# Mutating an antibody Fv against a bacterial PC4 domain protein

The target is a bacterial transcriptional coactivator p15 (PC4) C-terminal domain-containing protein.

Target sequence: MANNKPTETLRDGSLKATIWKNDGEKGPFFSVSLTRIYTDAAGNYHDSDSFSGSELLRIAHLASRAYDRIADLRQAEANRPA

Starting Fv, with heavy (H:) and light (L:) chains each numbered sequentially: VH: QVQLVQSGAEVKKPGSSVKVSCKASGGRFRKLPISWVRQAPGQGLEWMGWINPLIGLTNYAQKFQGRVIITADESSNTAYMELNSLKSEDTAVYYCAKIVFEEDSETDRVFVIGFDIWGQGTMVTVSS VL: DIVLTQTPLSLPVSLGDQASISCRSSQSLVDDDGNIDLHWYLQKPGQSPKLLIYKVSNRFSGVPDRFSGSGSGTDFTLKISRVEAEDLGVYFCSQLDDELGWTFGAGTKLELK

Modelled complex:
Amino acid sequence: MANNKPTETLRDGSLKATIWKNDGEKGPFFSVSLTRIYTDAAGNYHDSDSFSGSELLRIAHLASRAYDRIADLRQAEANRPA
Amino acid sequence: QVQLVQSGAEVKKPGSSVKVSCKASGGRFRKLPISWVRQAPGQGLEWMGWINPLIGLTNYAQKFQGRVIITADESSNTAYMELNSLKSEDTAVYYCAKIVFEEDSETDRVFVIGFDIWGQGTMVTVSS
Amino acid sequence: DIVLTQTPLSLPVSLGDQASISCRSSQSLVDDDGNIDLHWYLQKPGQSPKLLIYKVSNRFSGVPDRFSGSGSGTDFTLKISRVEAEDLGVYFCSQLDDELGWTFGAGTKLELK
């Protein structure tokens, strides 16, 4: 299926971890984008890679959740019929 | 169940450094964000900094910036706190503690609620 | 800088008394979402601190219902409806700030008269 679509998104309010399945030279692998959604003065949504102190704790926790989720996704890939 | 076991008491001279260890068991170390908190004899608690072992991200209290280094070694499930340029007022019990989060499944919000599991403490005495 | 001021510093009680401990913040602890990161710990003699109450009024797992927390803005209270011997020790309030991290009150020693 389309490998450039996100496989899954994990959230903590405005913070998100987006999991991607990628086709690599050595087979498929997973990657994660960590971002914060904010709204500008005009009401438009944007992604930022800047985090405050308490957001650092939360984004670090979100990264840990993504790590575990990727482990499950890798197990599911390993169990696919050939 | 997660447990935190710290290294033993130390006696240090002013100007030297100390490195206290905090070994975790009963959980996945990379998922254990660890904070360091100290308590001078007969005094209150003072937060020093934290580390997320998965990504190595640290944050230090302003008072300790430049003197404290917090690290993690995943191969040994151990976090470390090193305090440099020791002074007599650094005499304290040093605790490692696990940061606990509350996840609200209905809103997908996550809240930091404090420290649920503490090590037994390591007495560091700085005297000439 | 956020300063947490606890009163009293020492609270002598008899077993069975109600106890009330105050924690006052130098500035409001209410965040943009209306949450308050004000917590309470008990440190018994010779032991590490233990979390009792988180986010003003929520009892942590295993904490008896004789403990209750309340407050708003800058003024917070921990109450023990009937003091038992196992409740003796030093109580700390703490808060978490985005920039400053955790800070703690100086503690209130709950002790027998």

The structures and binding effects described here, however plausible, are computed rather than measured.

## Variant 1

What happens with methionine in place of H:Leu54 and isoleucine in place of H:Val110?

The starting design is the first template, and it has no reliable placement on the target, so its contacts are unknown. Predicted affinity falls. The variant's placement is also uncertain, leaving no contacts to explain why.

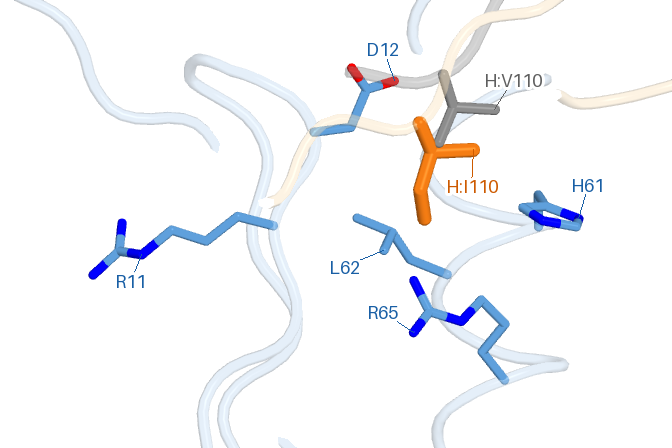
Isoleucine (orange) in place of H:Val110 (gray), with target Asp12, His61 and Arg65 (blue). In every panel, a dashed line is a polar contact in that particular model; the text counts only contacts that most of the models share.

## Variant 2

How about asparagine in place of H:Arg109 and isoleucine in place of L:Trp102?

Neither original residue has known contacts. The variant is predicted to bind worse and still finds no convincing position, so the cause is unclear.

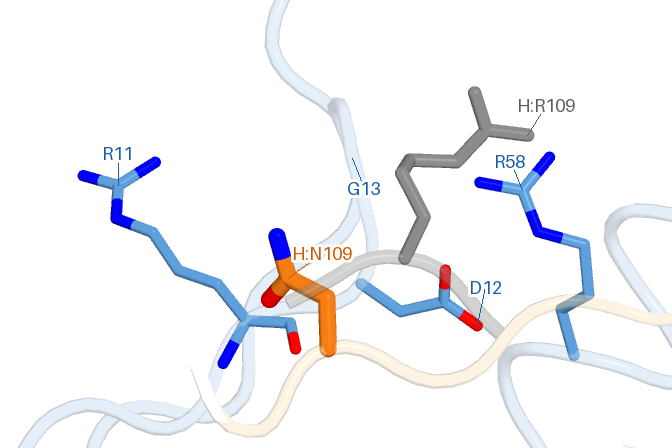
Asparagine in place of H:Arg109, with target Arg11, Asp12 and Arg58.

## Variant 3

What follows from glutamine in place of H:Leu57 and asparagine in place of L:Asp98?

Again the original contacts are unknown. This Fv is predicted to bind more weakly, with no dependable structure to interpret, and the starting design remains the template.

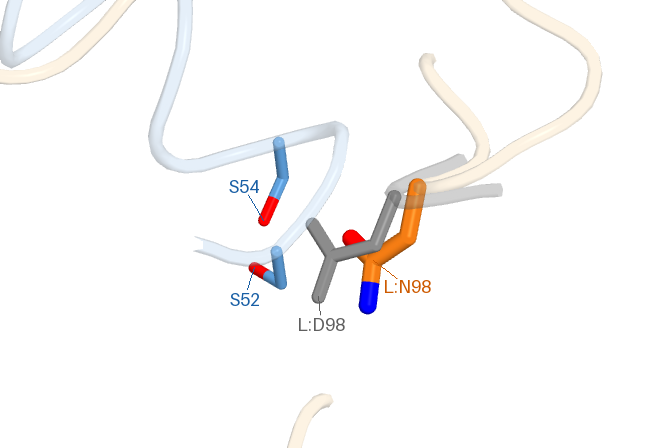
Asparagine in place of L:Asp98, with target Ser52 and Ser54.

## Variant 4

What does serine in place of H:Val110 do?

This CDR-H3 valine has no established partner. Predicted affinity rises, and the variant becomes the template. The Fv now has a credible placement, with the serine hydrogen-bonding to target Asp12 through both backbone and side chain. A small hydroxyl group probably suits that carboxylate better than valine's hydrocarbon does.

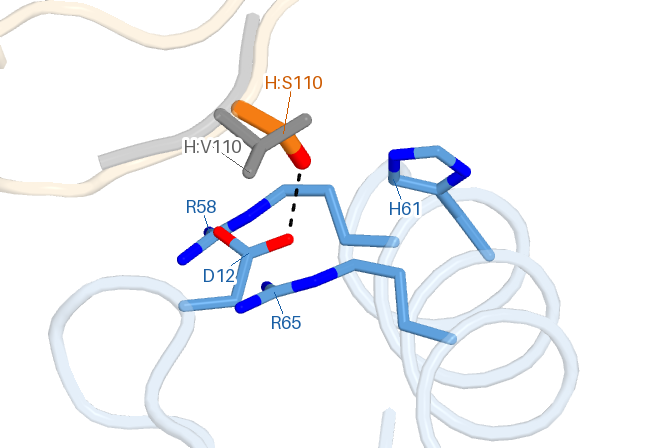
Serine in place of H:Val110, with target Asp12, His61 and Arg65.

## Variant 5

And aspartate in place of H:Ser110?

The serine hydrogen-bonds to target Asp12. With aspartate, the Fv is predicted to bind worse, so serine stays. The placement becomes uncertain again, plausibly because the two carboxylates repel.

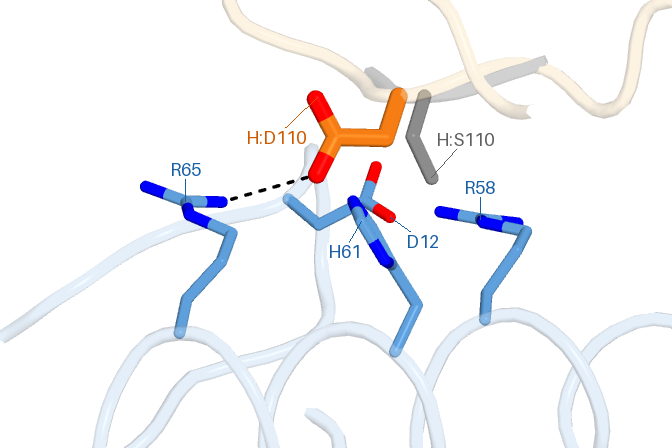
Aspartate in place of H:Ser110, with target Asp12, Arg58 and Arg65.

## Variant 6

How does threonine in place of H:Lys31 fare?

In CDR-H1, the lysine rests against target Ser64 and forms a salt bridge with target Asp68. The variant is predicted to bind more tightly and is carried forward. Threonine gives up the bridge and contacts target Ser64 and Tyr67. Fitting a short side chain against the aromatic ring may be worth more than a flexible charge pair.

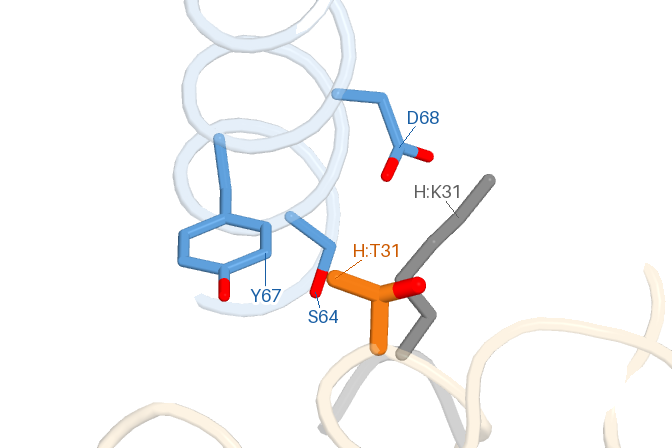
Threonine in place of H:Lys31, with target Ser64, Tyr67 and Asp68.

## Variant 7

What if CDR-H2 carries isoleucine in place of H:Trp50 and methionine in place of H:Leu57?

The tryptophan covers target Leu56, Leu57 and Ala60, while H:Leu57 meets target Leu56. Predicted affinity falls, and the template stands. Isoleucine makes no lasting contact, methionine only grazes the patch, and H:Asn52 loses its hydrogen bonds to target Ala60 and Ser64. Poorer coverage of this hydrophobic helix face is a likely cause, though neither mutation is tested alone.

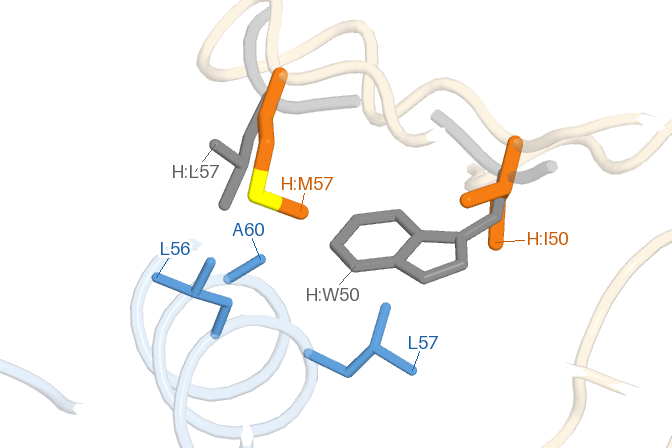
Isoleucine in place of H:Trp50 and methionine in place of H:Leu57, with target Leu56, Leu57 and Ala60.

## Variant 8

What comes of lysine in place of H:Leu54 and threonine in place of H:Ser110?

The CDR-H2 leucine lies against target Ala63 and Tyr67, and the serine bonds to target Asp12. This variant is predicted to bind far worse and is dropped. It has no reliable placement. A charge on a nonpolar patch, crowding by threonine's methyl group, or both could be responsible.

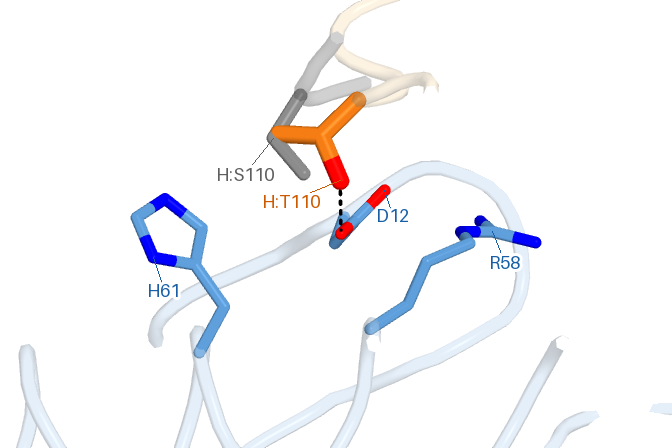
Threonine in place of H:Ser110, with target Asp12, Arg58 and His61.

## Variant 9

What about asparagine in place of H:Arg28 and glutamate in place of L:Asp98?

The CDR-H1 arginine contacts target Tyr67 and pairs with target Asp68, while the CDR-L3 aspartate touches target Ser54. Predicted affinity rises, and both mutations join the template. Asparagine only brushes the arginine's partners, and glutamate keeps the contact with target Ser54. Nearby, H:Arg30 gains a hydrogen bond to target Tyr67 and L:Glu99 reaches target Gly53. These neighbours may explain the gain, which cannot be assigned to either mutation.

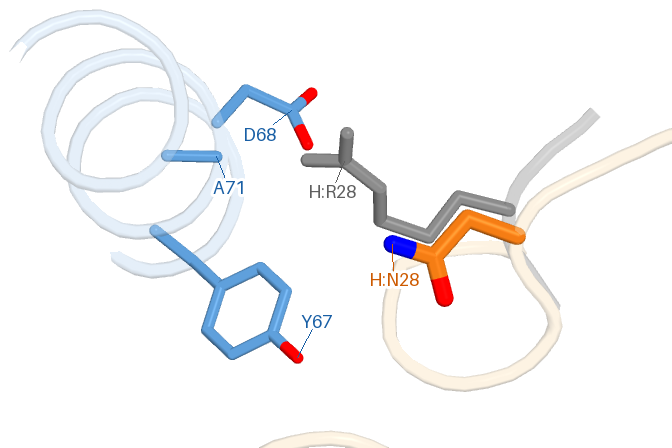
Asparagine in place of H:Arg28, with target Tyr67, Asp68 and Ala71.

## Variant 10

What is the effect of glutamine in place of H:Arg109?

This CDR-H3 arginine lies against target Arg58, bringing two positive charges close. Predicted affinity falls sharply, so arginine stays. Glutamine still touches target Arg58, while L:Glu99 loses target Gly53. The contacts do not explain so large a drop, but they caution against assuming that a like-charge pair needs removing.

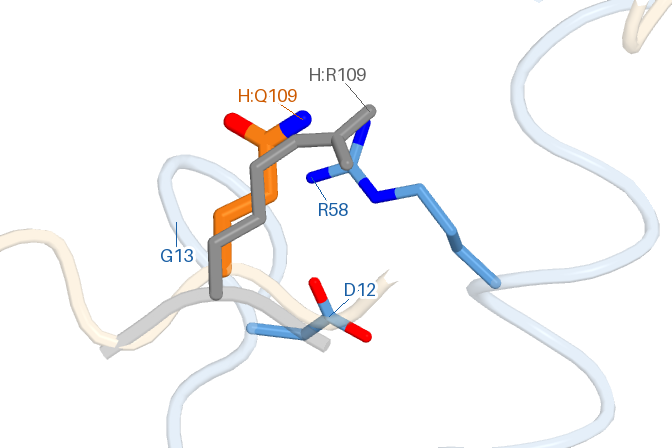
Glutamine in place of H:Arg109, with target Asp12, Gly13 and Arg58.

## Variant 11

How do glutamine in place of H:Leu57 and valine in place of H:Ile99 fare?

The leucine contacts target Leu56, and the CDR-H3 isoleucine skims target Leu57. The Fv is predicted to bind much more weakly, and neither mutation is kept. Its position becomes uncertain, perhaps because together they remove nonpolar surface facing the target's leucines.

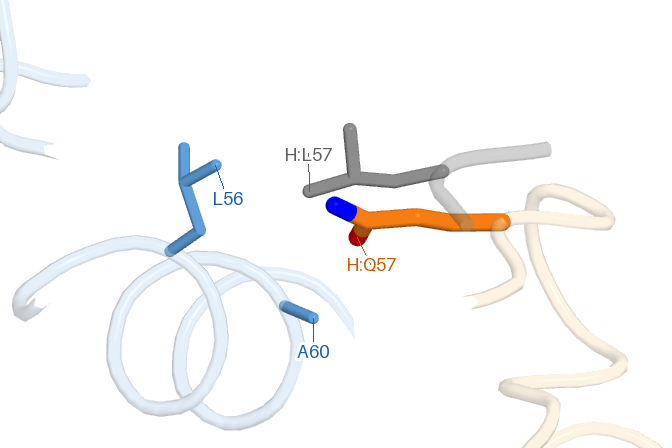
Glutamine in place of H:Leu57, with target Leu56 and Ala60.

## Variant 12

What does phenylalanine in place of H:Leu54 do?

The leucine sits on target Ala63 and Tyr67. Predicted affinity falls steeply, and leucine is retained. Phenylalanine touches the same residues, but H:Arg30 loses its hydrogen bond to target Tyr67. The larger ring may disturb the fit around that tyrosine.

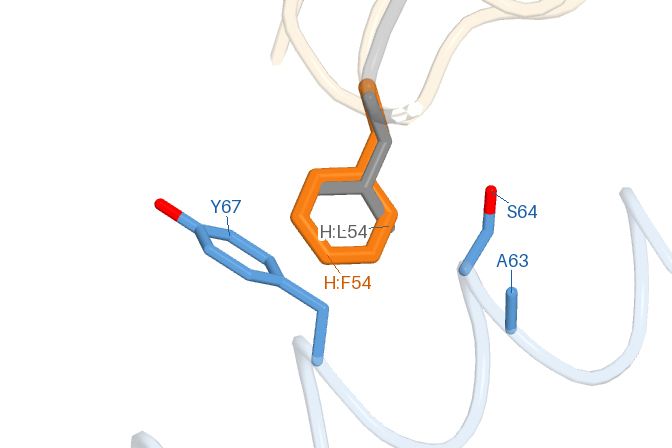
Phenylalanine in place of H:Leu54, with target Ala63, Ser64 and Tyr67.

## Variant 13

What happens with isoleucine in place of H:Pro33 and aspartate in place of H:Glu103?

The CDR-H1 proline has no consistent contact. The CDR-H3 glutamate hydrogen-bonds to target His61 and forms a salt bridge with target Arg65. The variant is predicted to bind better and becomes the template.

Aspartate preserves both interactions, and isoleucine nestles against target Leu57, Ala60 and His61. H:Thr31 gains a backbone hydrogen bond to target Ser64, H:Asp108 meets target Arg11, and the H:Ser110 side chain switches from target Asp12 to Arg65. H:Ile55 and H:Arg109 lose their packing against target Ala60 and Arg58, respectively. Fuller coverage of the helix plausibly helps, though the two mutations' effects are not separated.

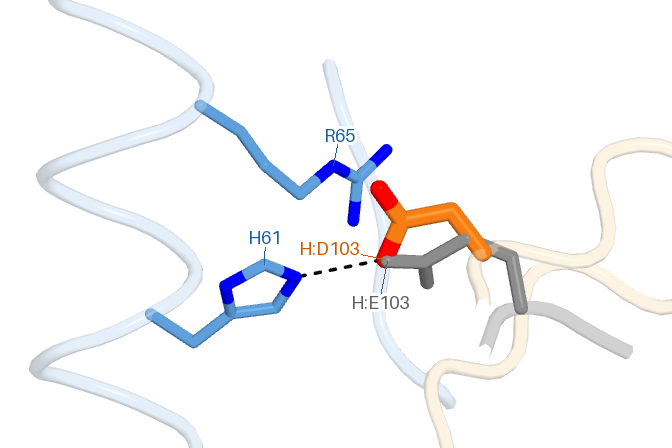
Aspartate in place of H:Glu103, with target His61 and Arg65.

## Variant 14

How about leucine in place of H:Ile55?

This CDR-H2 isoleucine touches target Ala63. Predicted affinity is essentially unchanged, and the template stands. Leucine adds contact with target Ile59, while H:Asn52 loses its hydrogen bond to the backbone of target Ala60, so gain and loss may cancel.

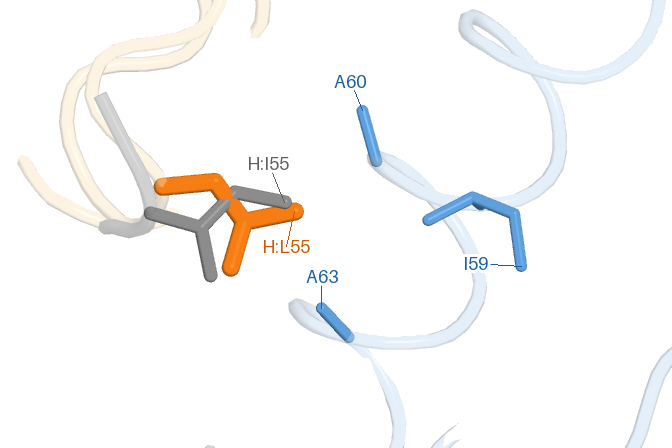
Leucine in place of H:Ile55, with target Ile59, Ala60 and Ala63.

## Variant 15

What if arginine returns in place of H:Asn28?

The asparagine lightly touches target Tyr67. The variant is predicted to bind about equally well, so asparagine stays. Arginine rests on that tyrosine and restores the salt bridge to target Asp68, while H:Asp103 gains packing against target Arg65. As at H:31, bridging to target Asp68 seems to offer little.

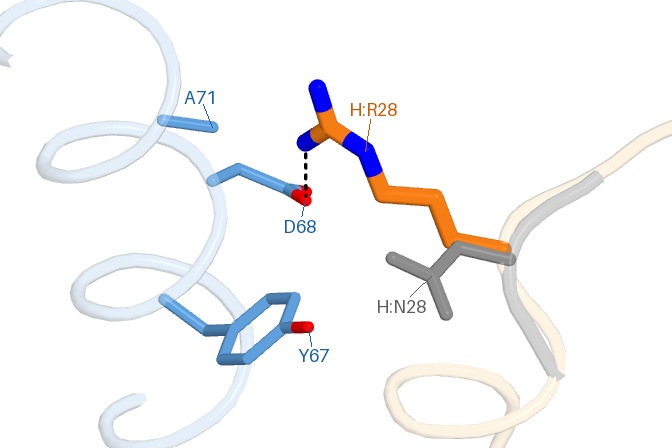
Arginine in place of H:Asn28, with target Tyr67, Asp68 and Ala71.

## What does this target want from a binder?

Variant 13 is the best overall and is predicted to bind far better than the start. It carries the new residues H:Asn28, H:Thr31, H:Ile33, H:Asp103, H:Ser110 and L:Glu98.

Final sequence: VH: QVQLVQSGAEVKKPGSSVKVSCKASGGNFRTLIISWVRQAPGQGLEWMGWINPLIGLTNYAQKFQGRVIITADESSNTAYMELNSLKSEDTAVYYCAKIVFEDDSETDRSFVIGFDIWGQGTMVTVSS VL: DIVLTQTPLSLPVSLGDQASISCRSSQSLVDDDGNIDLHWYLQKPGQSPKLLIYKVSNRFSGVPDRFSGSGSGTDFTLKISRVEAEDLGVYFCSQLDEELGWTFGAGTKLELK

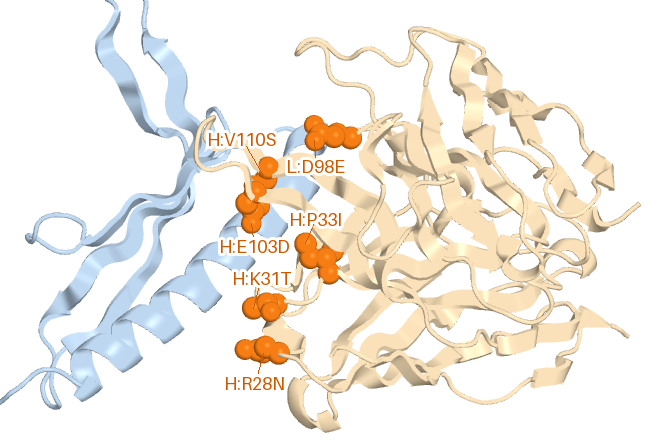
The final complex, with the target pale blue, the binder pale orange and the mutated side chains as orange spheres.

The predictions favor hydrophobic cover for the target helix: H:Trp50, H:Ile33, H:Leu57 and H:Phe101 over target Leu56, Leu57, Ala60 and His61. Beside target Ala63, they favor leucine at H:54 and either isoleucine or leucine at H:55.

Around this core they favor polar partners: compact H:Thr31 and H:Asn52 at target Ser64, H:Arg30 at target Tyr67, an acid at H:103 for target His61 and Arg65, and serine at H:110 by target Asp12. The H:Asp108 backbone bonds to target Gly13, while L:Glu98 and L:Glu99 rest on target Ser54.

They disfavor aspartate at H:110, phenylalanine at H:54 and glutamine at H:109. Less certainly, since these changes come only in pairs, they also argue against shrinking H:Trp50 or making H:Leu54 or H:Leu57 polar.